# Side-chain changes at the interface between an antibody Fv and a dolphin-family galectin

Target, a galectin from Delphinidae: MPPVYTLPHKISPVNGFEVGTVLRIRGVVPKDAARFYINLLCSDDPDSDIVLHFNPRLDESSVVMNTWKCGEWGLEELGFGPAFQRGERFDMLIIAQKDGFQVVIGDEEYHHYRYRISPERAFRCEVGGDVQLEFVKLF

Starting antibody Fv: VH: QVQLVQSGAEVKKPGASVKVSCKAFGYTFLNYRMHWVRQAPGQGLEWVGWINPGVGRTNYAQKFQGRVTMTRDTSISTAYMELSRLRSDDTAVYYCARLDDPDLPRNQRAYWGQGTMVTVSS VL: DIQMTQSPSSVSASVGDRVTIACRASQSVNSYLNWYQQRPGKAPQLLIYAASSLASGVPSRFSGSGSGTDFTLTINSLQPEDFATYYCQQARAEPLTFGGGTKLEIK

The predicted pose of the binder on its target:
Amino acid sequence: MPPVYTLPHKISPVNGFEVGTVLRIRGVVPKDAARFYINLLCSDDPDSDIVLHFNPRLDESSVVMNTWKCGEWGLEELGFGPAFQRGERFDMLIIAQKDGFQVVIGDEEYHHYRYRISPERAFRCEVGGDVQLEFVKLF
Amino acid sequence: QVQLVQSGAEVKKPGASVKVSCKAFGYTFLNYRMHWVRQAPGQGLEWVGWINPGVGRTNYAQKFQGRVTMTRDTSISTAYMELSRLRSDDTAVYYCARLDDPDLPRNQRAYWGQGTMVTVSS
Amino acid sequence: DIQMTQSPSSVSASVGDRVTIACRASQSVNSYLNWYQQRPGKAPQLLIYAASSLASGVPSRFSGSGSGTDFTLTINSLQPEDFATYYCQQARAEPLTFGGGTKLEIK
């Protein structure tokens, strides 16, 4: 039976995101979706640093990616294209490489996000917003 | 202190263009989108769009697409909004604003410029 | 686009009164709903974000409630400085949209 996901969904990796760690996410973008997010967080604190904020925005037809560090956002990085569409299923990977996260969507390289905070500090993953999760796992 | 300071009032004729400036103080200009919102006399608030000053990308409300251009000069932390082919119903106070994004939730804040009156009359 | 409807369009009230202002969205905005106060000749100021969270420096006589499509701003024990126009604004999706405003006037 497929697992039931209550949003926001949280996963706590034991050792943070070491090089080679893979986060796999499958889901459906609802037909009325505006935005959803995947956060790689340093802690449970409400003001925790965010190593990677990955934010598909159907209302902007883009993906916003950023880091929250010491009370401030960094420079936005943007992804474009039809990677996420309302009413459509997606399957994606976030792969911790030596110098950044490699985002792969539908077996295609989508974006390489260079580290601004060490990935080893990412002790929590949170998924929320306008998304119907089918699968979330760390490998 | 975060502060947004706008250029002075403008009087324009129909068919002309206007360019309003907004200088940012007290935060890292490149890291936050700058929104523009207008308010016709005695009317409510209408969102015009934003510029991302880090990369120079913009998003405009459909009503203004093709007539508005938002730019910035990162060396002086200043955003600009230019509206072309002015009509009398473009008469409004134009505000710049830093509106913290709710999907990036951390003590959400909003900072507004003092407004720039643009009057379009024949 | 998400349409925001405010009611009433104006309220006449006295210092010390309790006032409520309603805001309805044409579709769910979850809790992505802000309230602004605008005094004559001034820029809007954020009062409430995320439907119910008080912005920094806002007096506790202001409160917000609701989720989804129906939201309320409540002002307890009105003060002279509270006579202004109030706007709701959804922040779930661009284009950002505002209610038509509620003018709060001295009786």

The site spans strand residues of the galectin, including Arg57, Trp68 and Leu78, and the loops around them. These loops present the aromatic Trp73, the basic Arg35 and many acidic groups, among them Asp59, Glu60, Glu72, Glu76 and Asp130.

Binder residues carry the prefix H: (heavy chain) or L: (light chain), and target residues carry none. Numbering is sequential along each chain. Each mutant is built on, and compared with, the best design so far, called the parent. All structures and effects on binding are computed estimates, not measurements.

## CDR-H1 and CDR-L3

In the starting design, H:Asn31 hydrogen-bonds to the Trp73 backbone and rests against Trp73 and Gly74, while L:Ala93 grazes Ala34 and Asp59. When H:p.Asn31Glu/L:p.Ala93Arg is modeled, the complex is strongly destabilized. No reliable pose emerges, so the new contacts are unknown. An added acid near Glu72 could be repelled, but the two changes cannot be judged separately.

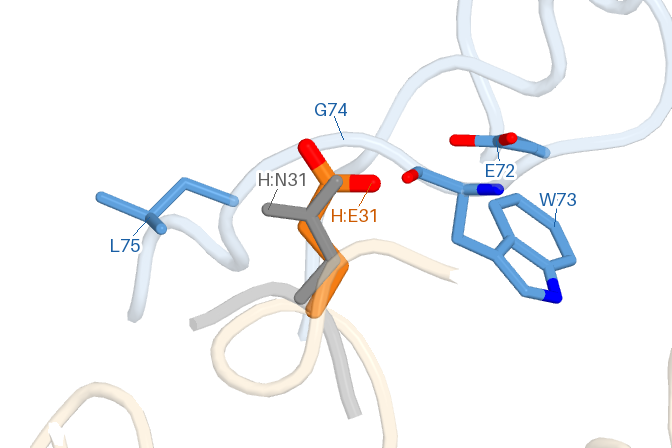
H:p.Asn31Glu beside Glu72, Trp73, Gly74 and Leu75, with the old side chain in gray, the new one in orange and target residues in blue. Throughout, dashed lines are the polar contacts of just the one model drawn; the text goes by what most predictions agree on, which may be fewer bonds.

A single change, H:p.Asn31Gly, removes the side chain that bonds to the Trp73 backbone. The predicted outcome for binding is a large decline. Glycine only brushes Trp73 and Gly74, and L:Arg92 loses its packing against Ala34. The missing hydrogen bond and packing probably account for this, perhaps along with greater loop flexibility.

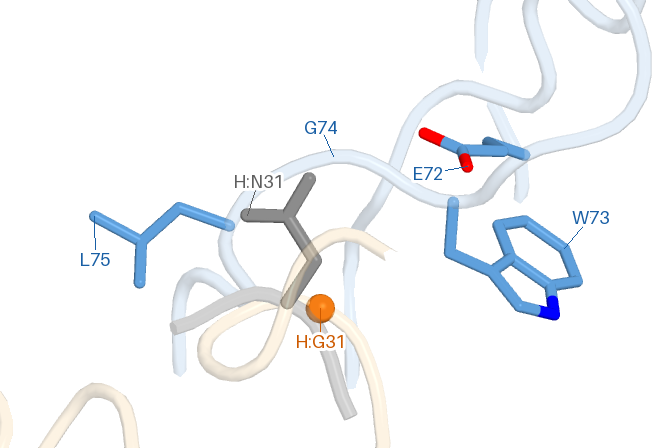
H:p.Asn31Gly with the target segment from Glu72 to Leu75.

H:p.Asn31Lys/L:p.Ala93Ser replaces the same asparagine at Trp73 and the alanine bordering Ala34 and Asp59. This mutant is expected to bind the target less well. H:Lys31 keeps the packing and forms a salt bridge with Glu72, H:Pro105 gains contact with Ile50, and L:Ser93 remains peripheral. The backbone hydrogen bond is gone, however, and the salt bridge may be an inadequate substitute.

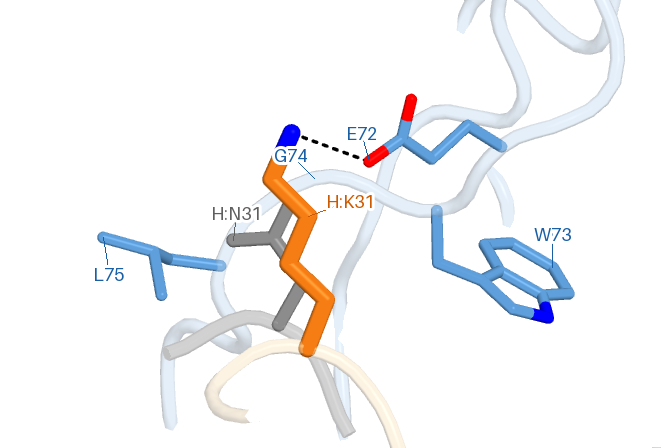
H:p.Asn31Lys near Glu72, Trp73 and Gly74.

H:p.Asn31Ser/L:p.Glu94Asp alters that asparagine together with L:Glu94, which pairs with Arg35, bonds through its backbone to Asp59 and lies against Glu60 despite their like charge. In the model, the stability of the complex is essentially unaffected, and the parent is kept. H:Ser31 bonds to the backbone of Trp73 and Gly74, while L:Asp94 keeps the salt bridge and backbone bond but not the Glu60 packing. Both shorter side chains appear to preserve the chemistry that matters.

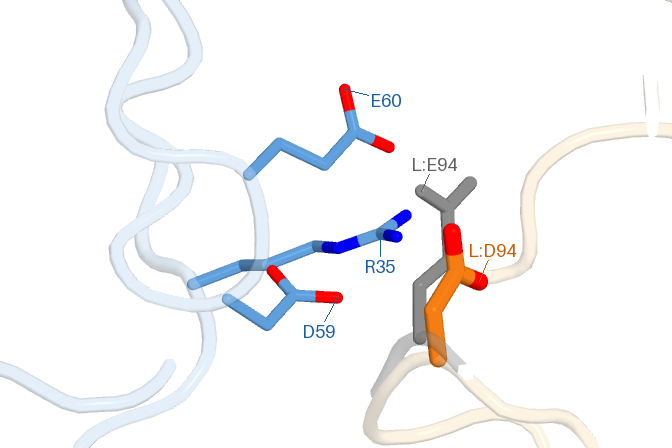
L:p.Glu94Asp with Arg35, Asp59 and Glu60.

The change H:p.Arg33Tyr removes an arginine that forms salt bridges with Glu60 and Glu76 but sits close to the positive Arg57. Predicted binding shows little change, and the mutant is not carried forward. The tyrosine hydrogen-bonds to Arg57 and Glu76 and packs against the latter, while L:Arg92 loses its Ala34 contact. New hydrogen bonds and relief of repulsion plausibly offset the lost salt bridges.

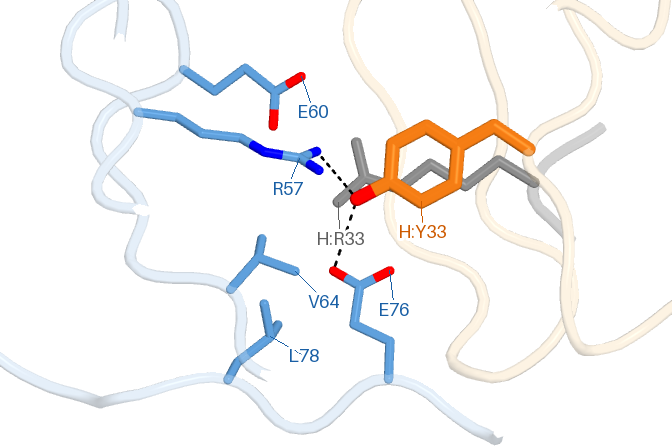
H:p.Arg33Tyr among Arg57, Glu60, Val64, Glu76 and Leu78.

## CDR-H3 and the surface around Pro46 and Trp73

H:p.Arg106His replaces an arginine that bonds to the backbone of Pro46 and Ser48 and lies along Pro46, Asp47 and Trp68. This mutant is predicted to bind about as well as the parent, which is retained. Histidine keeps only the Pro46 contact, suggesting that the arginine's extensive contacts bring little net benefit.

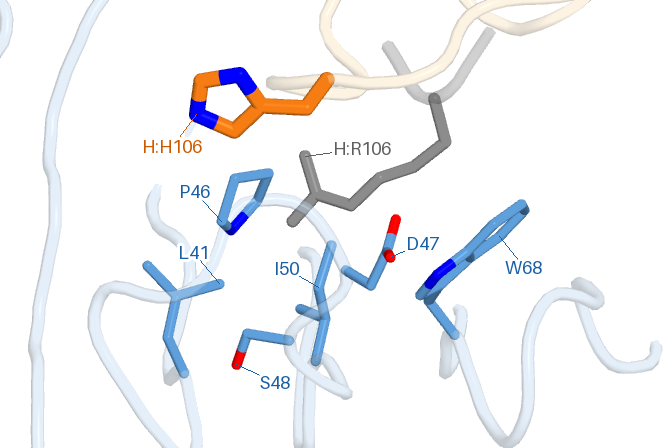
H:p.Arg106His near Pro46, Asp47, Ser48 and Trp68.

In the parent, H:Arg57 rests on Leu78 and H:Leu104 on Trp73. When H:p.Arg57Lys/H:p.Leu104Asn is modeled, the complex is stabilized, and this mutant becomes the parent. H:Lys57 makes only glancing contact with Glu60, Ser62, Leu78 and Phe80, and H:Asn104 still lies against Trp73. These contacts do not explain the gain, and neither change can be credited alone.

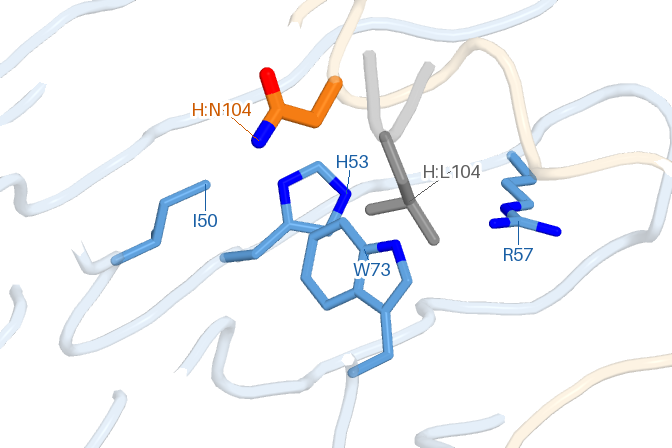
H:p.Leu104Asn with Ile50, His53, Arg57 and Trp73.

The change H:p.Arg106Glu reverses the charge of a residue that now bonds to the Asp45 backbone and touches Pro46. The computed outcome for binding is an improvement, and the change is carried forward. Glutamate itself only packs against Pro46, but H:Asn104 trades its packing on Trp73 for a hydrogen bond, and H:Pro105 settles onto Ile50 and Trp68. Because the neighboring target loop is acidic, better seating of CDR-H3 is a likelier cause than charge attraction.

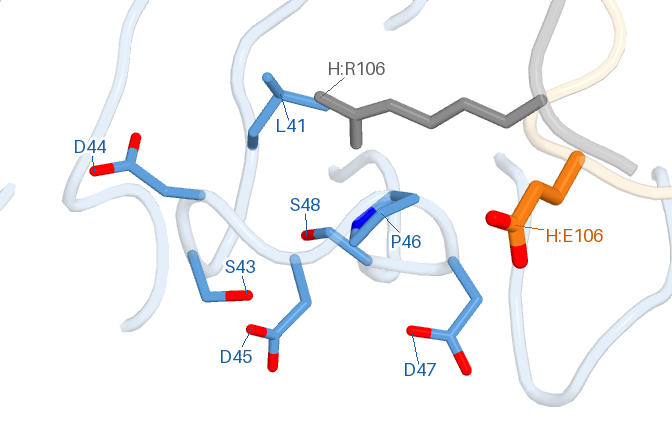
H:p.Arg106Glu beside Leu41 and the target segment from Ser43 to Ser48.

H:Asn104 in this parent contacts Trp68 and hydrogen-bonds to Trp73. Modeling H:p.Asn104Asp yields a greatly destabilized complex. Aspartate still bonds to Trp73 but packs against it instead of Trp68, and H:Tyr32 loses its hydrogen bond to Glu72. The two side chains are nearly identical in shape, so the penalty probably comes from charge, which is costly to shield from water and crowds an already acidic CDR-H3.

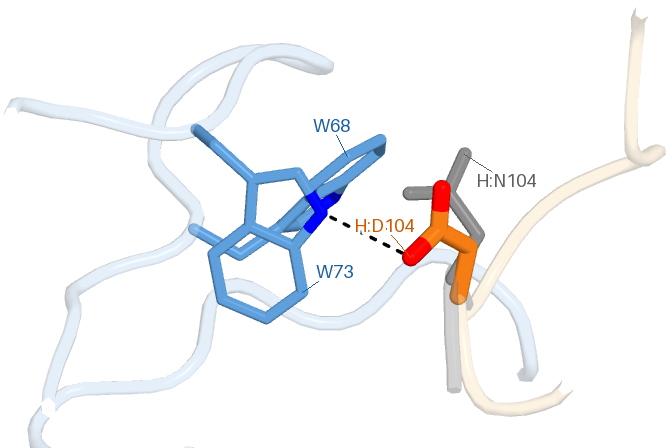
H:p.Asn104Asp with Trp68 and Trp73.

## Charged and aromatic contacts across the site

Two changes, H:p.Arg33His/L:p.Glu94His, replace the arginine paired with Glu60 and Glu76 and the glutamate paired with Arg35. The result is a steep decline in predicted binding. H:His33 hydrogen-bonds to Glu76, and L:His94 bonds to Asp59 and touches Glu60, but neither forms a salt bridge. Since tyrosine is tolerated at H:33 in the starting design, losing the Arg35 pairing may be the greater cost, although this mutant does not isolate it.

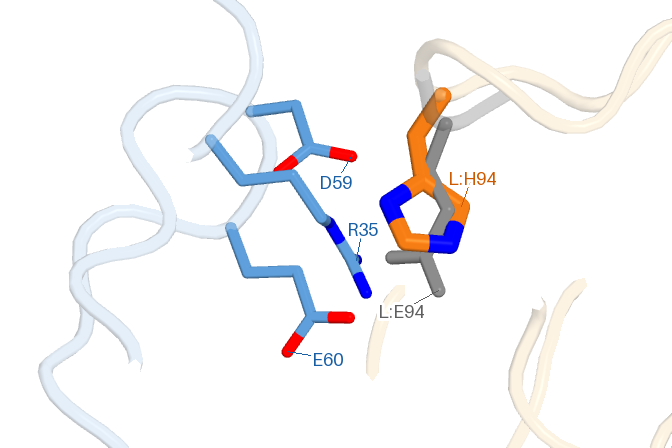
L:p.Glu94His near Arg35, Asp59 and Glu60.

H:p.Gly54Gln/H:p.Pro105Tyr enlarges a glycine that scarcely reaches Leu75 and a proline seated on Ile50, Trp68 and Trp73. This mutant is expected to bind far more weakly. H:Gln54 packs against Leu75, while H:Tyr105 lies against Leu41 and Glu126, hydrogen-bonding to the latter. H:Asn104 leaves Trp68, and the CDR-H1 bonds around Glu72 rearrange. Vacating the proline's hydrophobic patch is a plausible cause, though the glutamine may contribute.

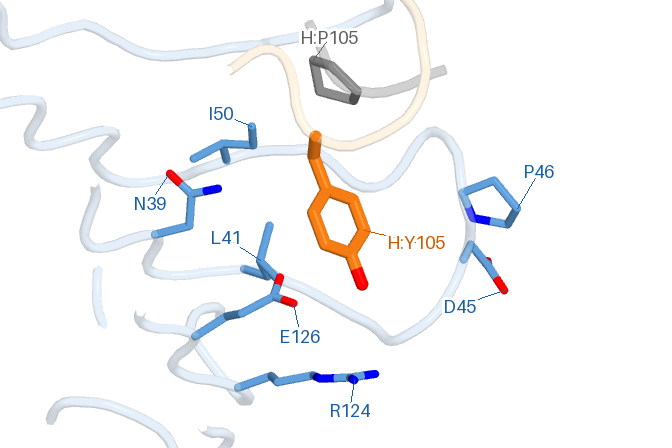
H:p.Pro105Tyr with Leu41, Pro46, Ile50 and Glu126.

H:Tyr32 hydrogen-bonds to Glu72 and the Trp73 backbone and packs against Trp73, while H:Glu106 touches Pro46. When H:p.Tyr32Thr/H:p.Glu106Gln is modeled, the complex is severely destabilized. The binder cannot be placed with confidence, so no new contacts can be assigned. Threonine is probably too short to do the tyrosine's work, but an effect of neutralizing H:Glu106 cannot be excluded.

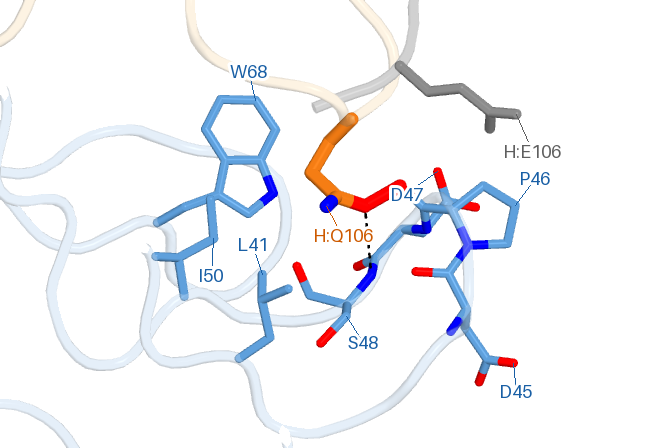
H:p.Glu106Gln near Asp45, Pro46, Asp47 and Trp68.

The paired changes H:p.Asn52Ser/H:p.Asn104Leu affect one asparagine that bonds to Glu76 and another that contacts Trp68 and bonds to Trp73. The predicted outcome for binding is a decline. H:Ser52 preserves the Glu76 bond, whereas H:Leu104 only skims Trp73. This points, without proof, to the lost tryptophan contacts, and agrees with the earlier gain in the mutant that introduces H:Asn104.

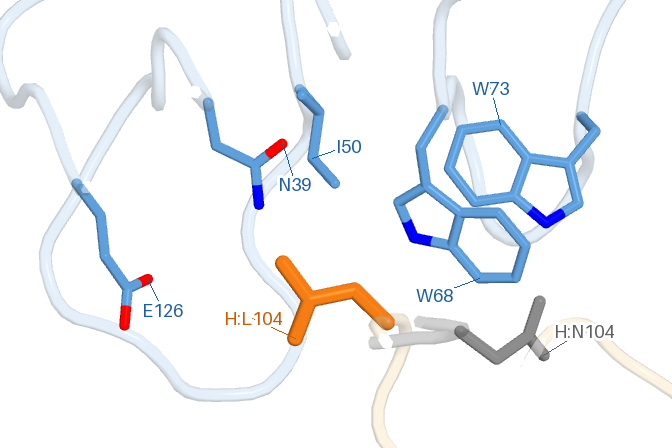
H:p.Asn104Leu with Ile50, Trp68 and Trp73.

H:p.Trp50Lys/L:p.Glu94Lys replaces a tryptophan in marginal contact with Glu60 and the glutamate that engages Arg35 and Asp59. The prediction for this mutant is much weaker binding, and its pose is too uncertain to interpret. Lysines might seem suited to the acidic Asp59 and Glu60, but L:Lys94 would turn the attraction to Arg35 into repulsion. Removing the bulky tryptophan may also disturb the binder's own packing.

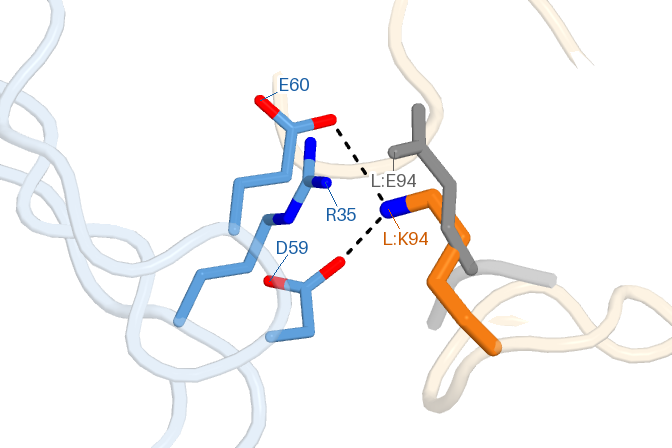
L:p.Glu94Lys beside Arg35, Asp59 and Glu60.

## Around Asp130, Tyr37 and Glu76

In the parent, L:Asn30 hydrogen-bonds to Asp130 and L:Ala93 rests against Asp59. With L:p.Asn30Arg/L:p.Ala93Ser, the modeled complex is stabilized, and both changes pass into the parent. L:Arg30 forms a salt bridge with Asp130, L:Ser93 makes little contact, and H:Asp103 gains packing against Tyr37. The new charge pair is the likeliest source of the gain, although the arginine is not tested alone.

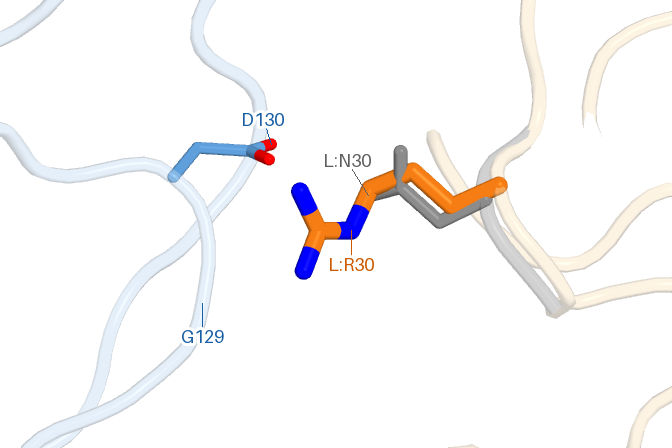
L:p.Asn30Arg with Gly129 and Asp130.

A charge reversal, H:p.Asp103Arg, is made at the residue lying against Tyr37. The computed outcome for binding is a decline. The arginine packs against Arg35 instead, bringing two positive charges together, and H:Glu106 loses contact with Trp68. These costs appear to outweigh a new salt bridge between H:Asp101 and Arg35 and the relief of acidic repulsion at Asp47 and Glu76.

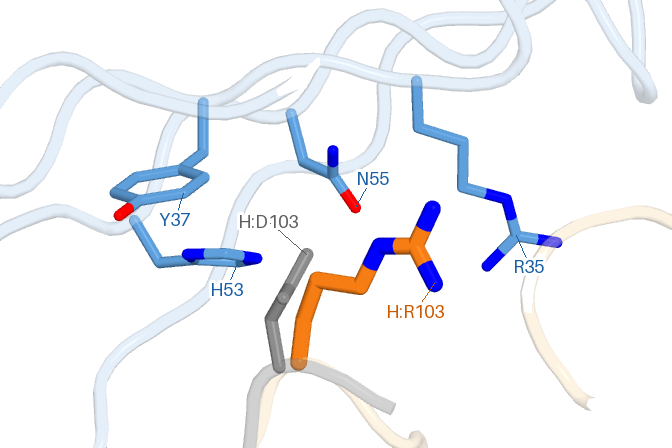
H:p.Asp103Arg among Arg35, Tyr37, His53 and Asn55.

H:Asn52 hydrogen-bonds to Glu76. When H:p.Asn52Asp is modeled, the complex is strongly destabilized. The bond gives way to a close approach of two carboxylates, and H:Asn31 loses a hydrogen bond to the Leu75 backbone. Glu76 seems to need a hydrogen-bond donor here, which asparagine and serine can supply but charged aspartate cannot.

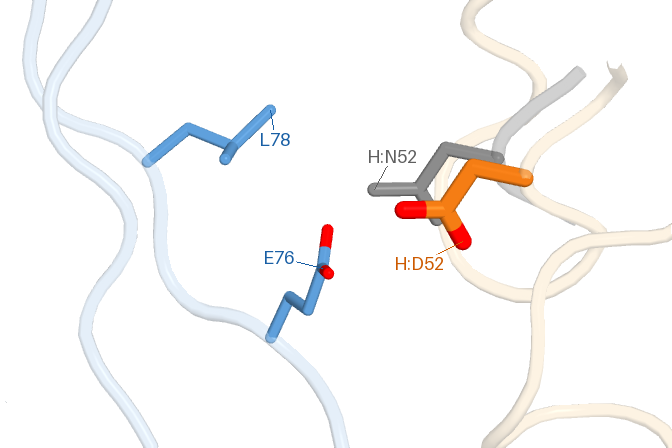
H:p.Asn52Asp with Glu76 and Leu78.

## The interface as a whole

The best design of the series carries H:p.Arg57Lys/H:p.Leu104Asn/H:p.Arg106Glu/L:p.Asn30Arg/L:p.Ala93Ser. It is predicted to bind far better than the starting Fv, and its interface is modeled with confidence.

Final sequence: VH: QVQLVQSGAEVKKPGASVKVSCKAFGYTFLNYRMHWVRQAPGQGLEWVGWINPGVGKTNYAQKFQGRVTMTRDTSISTAYMELSRLRSDDTAVYYCARLDDPDNPENQRAYWGQGTMVTVSS VL: DIQMTQSPSSVSASVGDRVTIACRASQSVRSYLNWYQQRPGKAPQLLIYAASSLASGVPSRFSGSGSGTDFTLTINSLQPEDFATYYCQQARSEPLTFGGGTKLEIK

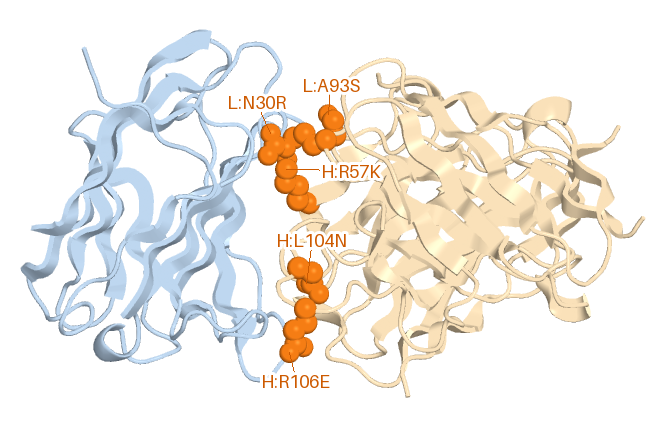
The final complex, with the target in pale blue, the binder in pale orange and side chains that differ from the start as orange spheres.

The predictions favor a binder that holds the loop from Glu72 to Glu76 with neutral hydrogen-bond donors. That means asparagine, or possibly serine, at H:31 to reach the target backbone, tyrosine at H:32 for Glu72 and Trp73, and asparagine at H:52 for Glu76. Either arginine or tyrosine serves at H:33. On the patch formed by Ile50, Trp68 and Trp73, they favor a neutral amide at H:104 and a compact proline at H:105, with glutamate at H:106 apparently helping to seat the loop.

Elsewhere, the favored charges match individual partners: an acid at L:94 for Arg35, H:Asp101 for Arg57, and arginines at L:30 and L:92 for Asp130, although H:101 and L:92 are never varied. The clearest things to avoid are glycine at H:31, aspartate at H:52 or H:104, and arginine at H:103. On the less direct evidence of paired changes, the predictions also disfavor a charge at H:31, a short side chain at H:32, a bulky ring at H:105 and loss of the acid at L:94.